The target is an archaeal HNH endonuclease, possibly a single domain of the protein. Its site combines helices and loops, with aromatic and aliphatic side chains lying among charged ones.

Target sequence: MHKYKVPRQEEKCVICDRLRESESLYCKYHRLAYERLKSGYNEWRKRKKNITWSKYLDVVYNNKYTGKWIKEVIEGIRRGKHEGKT

The binder is a nanobody (VHH) that starts as: QVQLQESGGGLVQAGGSLRLSCAASGSVSSIDIMGWYRQAPGKEREFVAAIFSGGGTAYADSVKGRFTISRDNAKNTVYLQMNSLKPEDTAVYYCAVDPVLRIGGLYWGQGTQVTVSS

Structure prediction before any mutation:
Amino acid sequence: MHKYKVPRQEEKCVICDRLRESESLYCKYHRLAYERLKSGYNEWRKRKKNITWSKYLDVVYNNKYTGKWIKEVIEGIRRGKHEGKT
Amino acid sequence: QVQLQESGGGLVQAGGSLRLSCAASGSVSSIDIMGWYRQAPGKEREFVAAIFSGGGTAYADSVKGRFTISRDNAKNTVYLQMNSLKPEDTAVYYCAVDPVLRIGGLYWGQGTQVTVSS
């Protein structure tokens, strides 16, 4: 009799229940979102050299057109600060 | 280039504590992710804990409540406080970082051995 293997927490994405990619904190989808977030920051710095990572995350998170996966990544980066505020 | 200097490993009896440190230097601009992985002999490298630039944290289930990750952004240093250590925690612990201005994955340290005897 064989049972399907259930992923352990250390095998899952830090955000969701999908499996993490090798040597990454994220599943495929959240990893792509994270890389897009970093790429966007690099582009912003070409035009606004003094913008910090923290400020950039604020701007992107508060933009209503920012996709769900990118917002979830930002929440993970900031999770310890504002979970209880509404 | 980012260079990682790990320290704090060693031999400790079960129930004991160790504190690991990893300092990042070189071409460090801003580091978003700092964390720890471990690899026991004959096993795959596994996630232990991570801390993000904004203070978010994540832990493997096997270490929650016993390990605490923290960082000092001024020193670009990540720490892992390991309490209530068990023989199962025996592994080489690797520091890992992800600088914001670099695309494509984590930089890794050379590792530090942690051995927990019964």

All structures and binding outcomes here come from computation, and none has been measured. Numbering runs sequentially along each chain, not by an antibody scheme. Each variant is made from the parent sequence, meaning the best design so far.

What does S30P, in the binder's CDR1, do to the interaction?

Prediction: The modelled interaction gets stronger, and this variant becomes the parent sequence. Serine and proline both only graze target W53, so the contacts do not explain the gain. Proline restricts the backbone and may help hold the loop in a suitable shape.

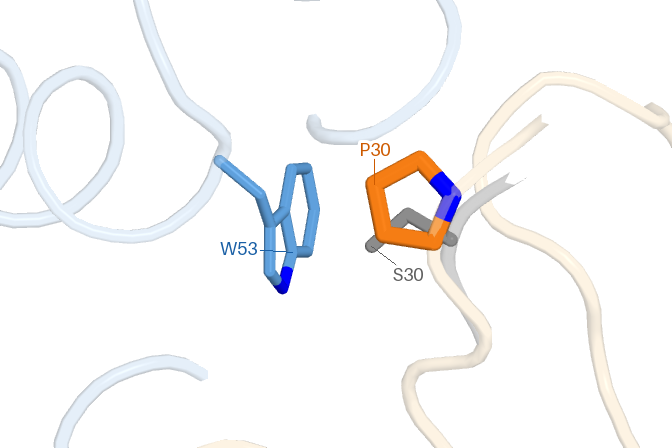
S30P beside target W53, with the old side chain gray, the new one orange and the target blue. Only one of the repeated predictions is pictured each time, with dashes for its possible hydrogen bonds; the text follows the consensus of the predictions, so the two can differ.

What if the reversal P30S is combined with P99L and I103P in CDR3?

Prediction: This variant is expected to be a weaker binder. L99 gains a backbone hydrogen bond to target K38, but where I103 rests against target K38 and S39, proline only brushes E35 and K38. Binder position 30 also loses its light touch on target W53. Reduced packing may matter, though the mutations' shares cannot be separated.

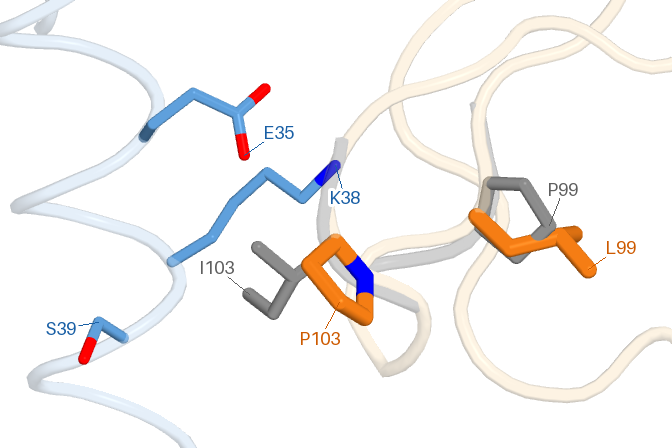
I103P and P99L with target E35, K38 and S39.

How do G54S and G56A in CDR2 fare alongside I103L in CDR3?

Prediction: The variant is predicted to bind worse. Both parent glycines form backbone-to-backbone hydrogen bonds with target I77. The new serine still bonds to that backbone, but the alanine lies against target R79 instead, and binder S53 loses its hydrogen bond to target W53. Leucine keeps isoleucine's contacts, which points to CDR2 as the cause without proving it.

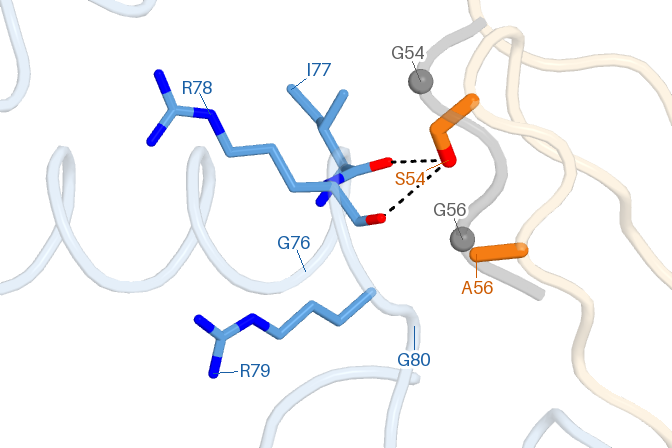
G56A and G54S along target G76 to G80.

What follows from placing an aromatic ring in CDR2 with G54Y?

Prediction: The modelled interaction gets much weaker. Tyrosine touches target I77, R78 and K81 and hydrogen-bonds to target S54, but glycine's backbone bond to I77 disappears, as does the bond from binder S53 to target W53. New side-chain contacts seem a poor exchange for a close backbone fit.

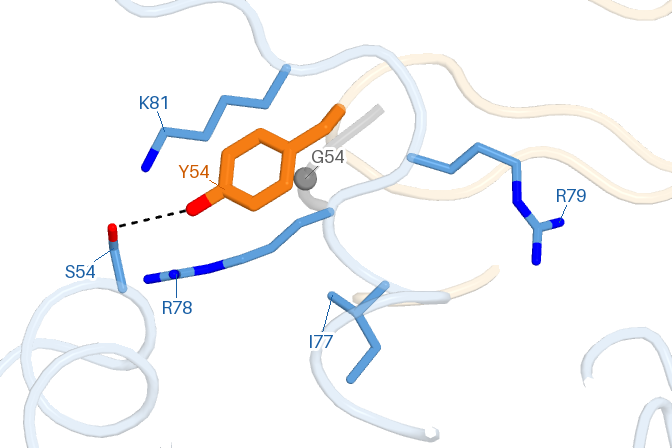
G54Y among target S54, I77, R78, R79 and K81.

How does an acidic residue at the same position, G54D, compare with the parent sequence?

Prediction: Far worse binding is expected. Whereas glycine bonds to the backbone of target I77, this variant cannot be placed reliably, so its contacts are unknown. A charged side chain may be hard to accommodate where the backbones meet.

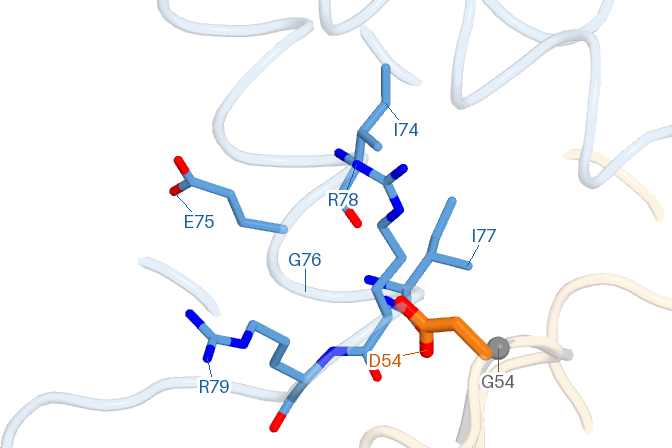
G54D laid onto the parent's pose, near target I74 to R79.

What happens when aspartate goes one position along CDR2, as G55D?

Prediction: This variant is also predicted to bind far worse. G55 shares in the backbone bonding to target I77, and its replacement leaves no trustworthy arrangement of the complex. Bulk, charge or the loss of glycine's backbone freedom could each be responsible.

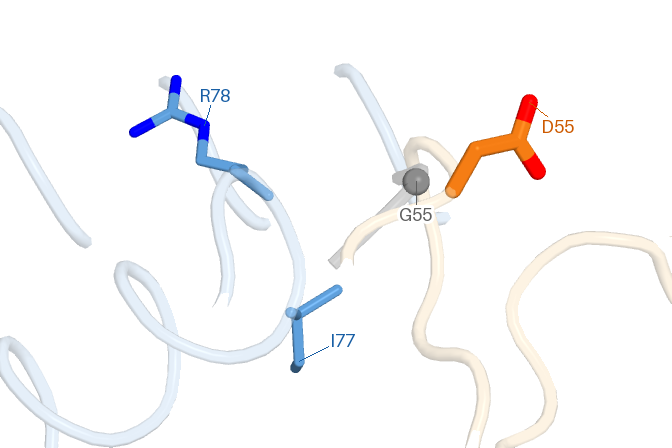
G55D laid onto the parent's pose, beside target I77 and R78.

What is the effect of exchanging an acid for a ring in CDR1, with D32F?

Prediction: A much weaker binder is expected. D32 hydrogen-bonds to target Y34 and W53 and also touches I77. Phenylalanine's side chain cannot make those bonds, a plausible cause, although the variant's placement is too uncertain to interpret.

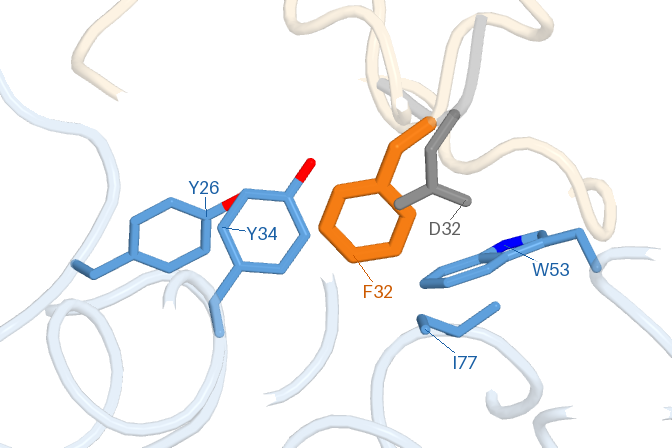
D32F with target Y26, Y34, W53 and I77.

What does adding a hydroxyl in CDR2, through F52Y, change?

Prediction: The modelled interaction gets weaker. F52 sits against target L25, Y26 and I77. Tyrosine adds a hydrogen bond to Y26 and contact with G76 but leaves L25, while binder S53 loses its bond to target W53. Accommodating the hydroxyl may draw the ring off its hydrophobic seat.

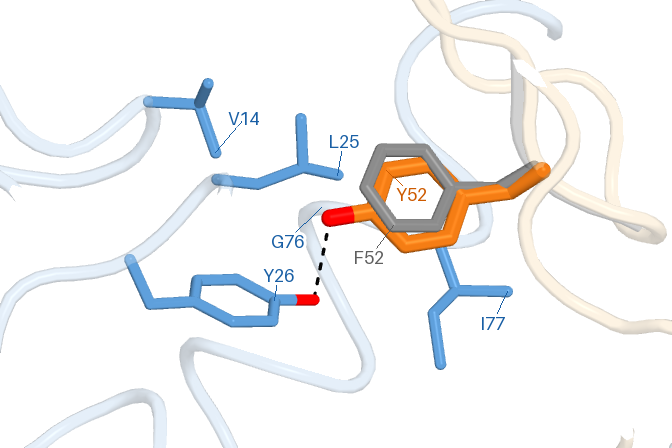
F52Y among target V14, L25, Y26, G76 and I77.

How does the binder respond to D98P in CDR3?

Prediction: It is predicted to bind far worse. D98 forms a salt bridge with target K38, despite lying near the like-charged E35. Proline gives up that bridge and touches target L25 and Y34. The binder also shifts on the target, with its A50 and W53-distal partner L25 separating and binder F52 leaving L25 too, so the harm probably extends beyond the lost charge.

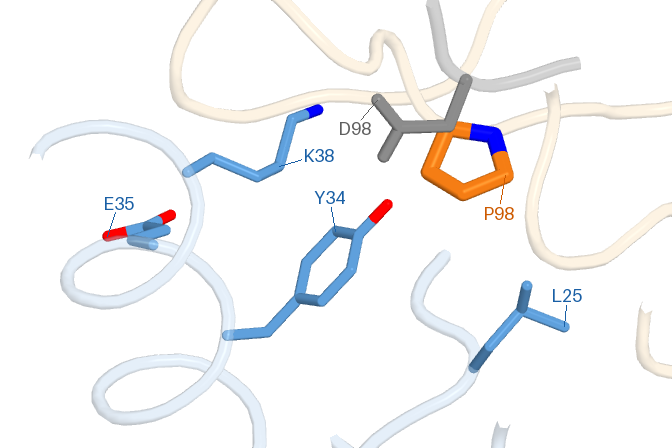
D98P with target L25, Y34, E35 and K38.

What if the charge there is reversed by D98K?

Prediction: The variant is expected to be a weaker binder. Lysine forms a salt bridge with target E35 and touches Y34, but now brings a positive charge near K38. Binder L101 also loses contact with target R45. Pairing with K38 appears more useful here than pairing with E35.

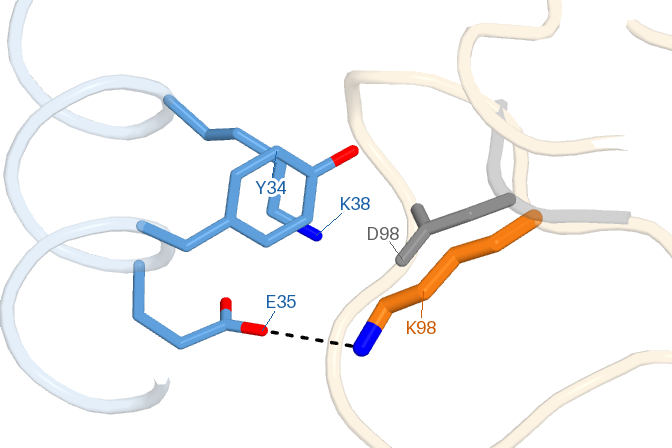
D98K near target Y34, E35 and K38.

What difference does a single methyl group make in CDR2, as G54A?

Prediction: Binding is predicted to be worse. Alanine touches target I77 and R78 but lacks glycine's backbone hydrogen bond to I77. The penalty is milder than with tyrosine or aspartate, yet it suggests that even a minimal side chain disturbs this turn.

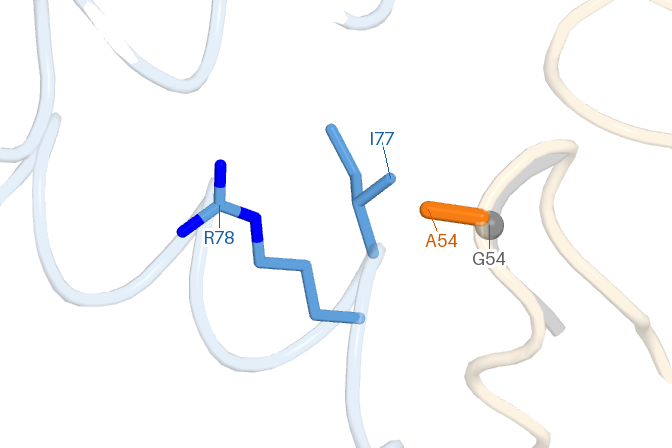
G54A beside target I77 and R78.

How does a neutral amide in CDR3, D98N, compare with the acid?

Prediction: The modelled interaction weakens. Asparagine removes the like-charge pairing with target E35 and touches Y34, but the salt bridge to K38 becomes an ordinary hydrogen bond. Together with proline and lysine, this suggests that the negative charge is worth its cost.

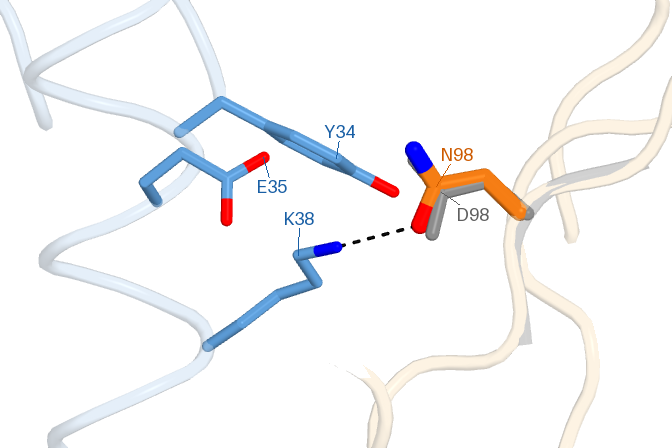
D98N with target Y34, E35 and K38.

What comes of a smaller polar residue in CDR1, D32S?

Prediction: The variant is expected to be a far weaker binder. Serine keeps the hydrogen bond to target Y34 but loses aspartate's bond to W53 and contact with I77. The bonds from binder S53 to target W53 and binder G56 to target I77 also vanish, so D32 may help seat CDR2.

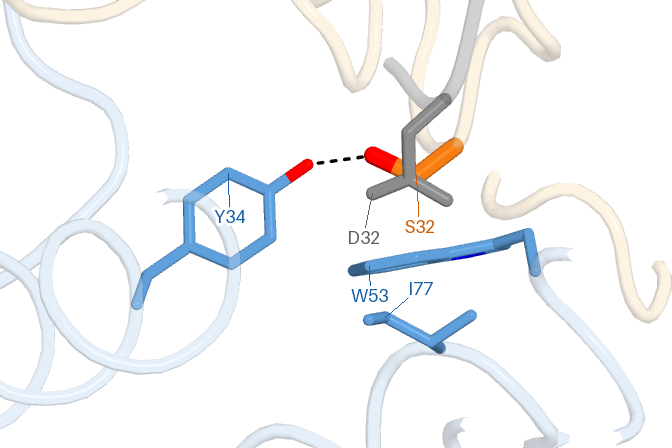
D32S beside target Y34, W53 and I77.

What does a larger ring system in CDR2, F52W, do?

Prediction: The variant is predicted to bind better and becomes the parent sequence, retaining P30. Tryptophan keeps phenylalanine's contacts with target L25, Y26 and I77, hydrogen-bonds to Y26 and reaches V14, which binder F47 stops touching. Tyrosine also bonds to Y26, so tryptophan's advantage probably lies in doing so while covering the hydrophobic patch.

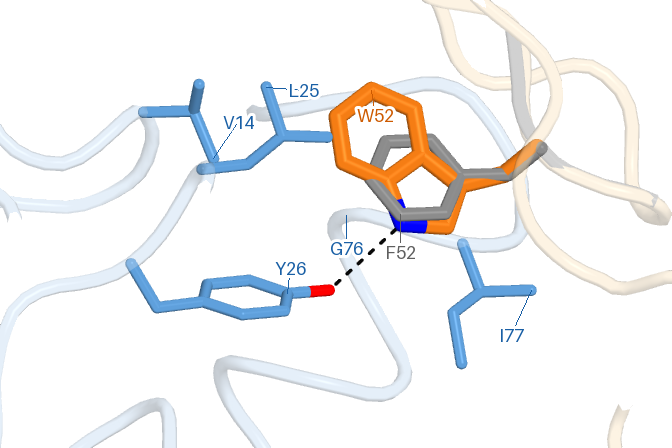
F52W among target V14, L25, Y26, G76 and I77.

How do L101G, G104Y and G105R act together in CDR3?

Prediction: The modelled interaction gets stronger, and all three mutations enter the parent sequence. Y104 keeps glycine's backbone hydrogen bond to target E35 and adds packing against R31 and E35. G101 gives up leucine's contacts with target Y41 and R45, while R105 finds no stable partner. Elsewhere, binder P30 settles against target Y41 and W53, though some packing on target L25 is lost. The tyrosine is a plausible contributor, but no variant isolates it.

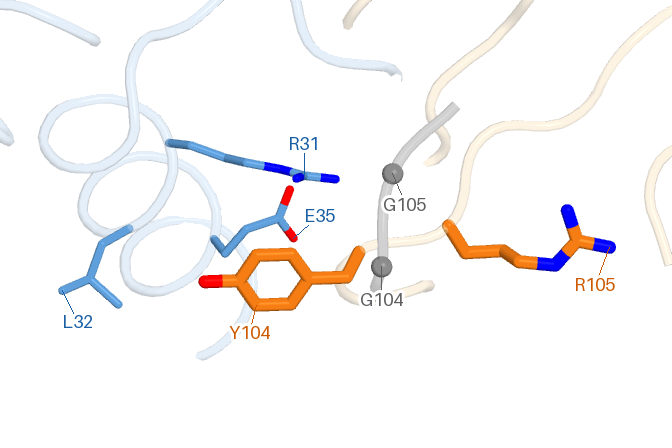
G104Y and G105R near target R31, L32 and E35.

What happens when D32E lengthens the CDR1 acid by one carbon?

Prediction: Much worse binding is predicted. Glutamate still touches target Y34, W53 and I77 and bonds to W53, but the hydrogen bond to Y34 is gone. Binder P30 loses its packing, and binder S53 its bond to target W53. Charge alone seems insufficient: among the residues tried, only aspartate is seen bonding to both aromatic partners.

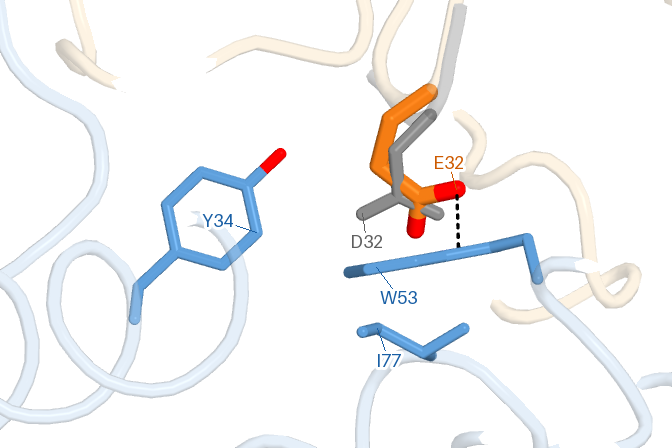
D32E with target Y34, W53 and I77.

What is the result of G56F in CDR2?

Prediction: A weaker binder is expected. Phenylalanine reaches target V14, G76, G80, K81 and H82, but binder positions 56 and 54 both lose their backbone bonds to target I77. As in the variant containing G56A, a side chain here seems to displace the backbone pairing.

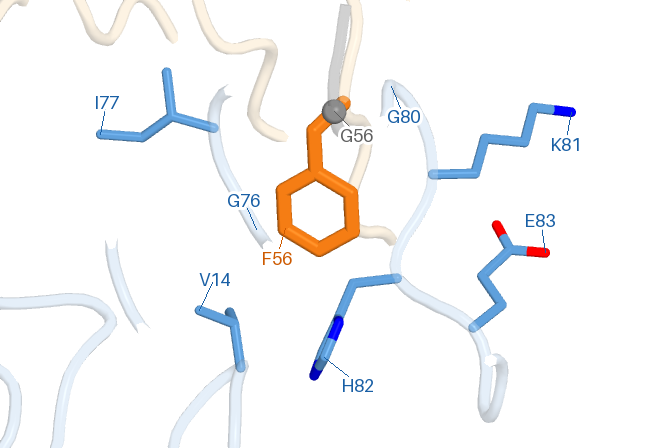
G56F among target V14, G76, I77 and G80 to E83.

The best design overall carries S30P, F52W, L101G, G104Y and G105R. It is predicted to bind far better than the starting nanobody, and its interface is modelled with confidence.

Final sequence: QVQLQESGGGLVQAGGSLRLSCAASGSVSPIDIMGWYRQAPGKEREFVAAIWSGGGTAYADSVKGRFTISRDNAKNTVYLQMNSLKPEDTAVYYCAVDPVGRIYRLYWGQGTQVTVSS

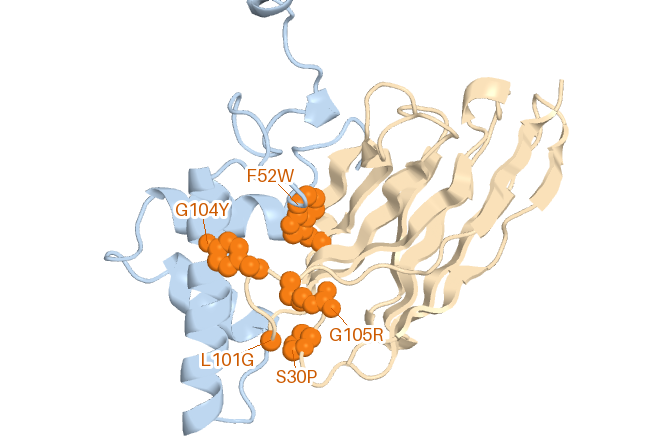
The final complex, with the target pale blue, the binder pale orange and side chains that differ from the start as orange spheres.

Against this target, the predictions favor aspartate at binder position 32, bonding to both target Y34 and W53, and another at 98, pairing with target K38. They favor tryptophan at binder position 52, spread over target V14, L25, Y26 and I77, and glycines at 54 to 56, whose backbone meets that of target I77. Proline suits binder position 30. In CDR3, I103 against target K38 and S39 and Y104 against target R31 and E35 belong to the preferred design, though the evidence for them comes only from combined mutations.

The predictions disfavor side chains in the CDR2 glycine run, changes to the length or charge of either aspartate, and tyrosine at 52. Many variants predicted to bind worse also lose the bond from binder S53 to target W53, making it a useful warning sign. Added contacts appear to help most when the existing hydrogen bonds survive.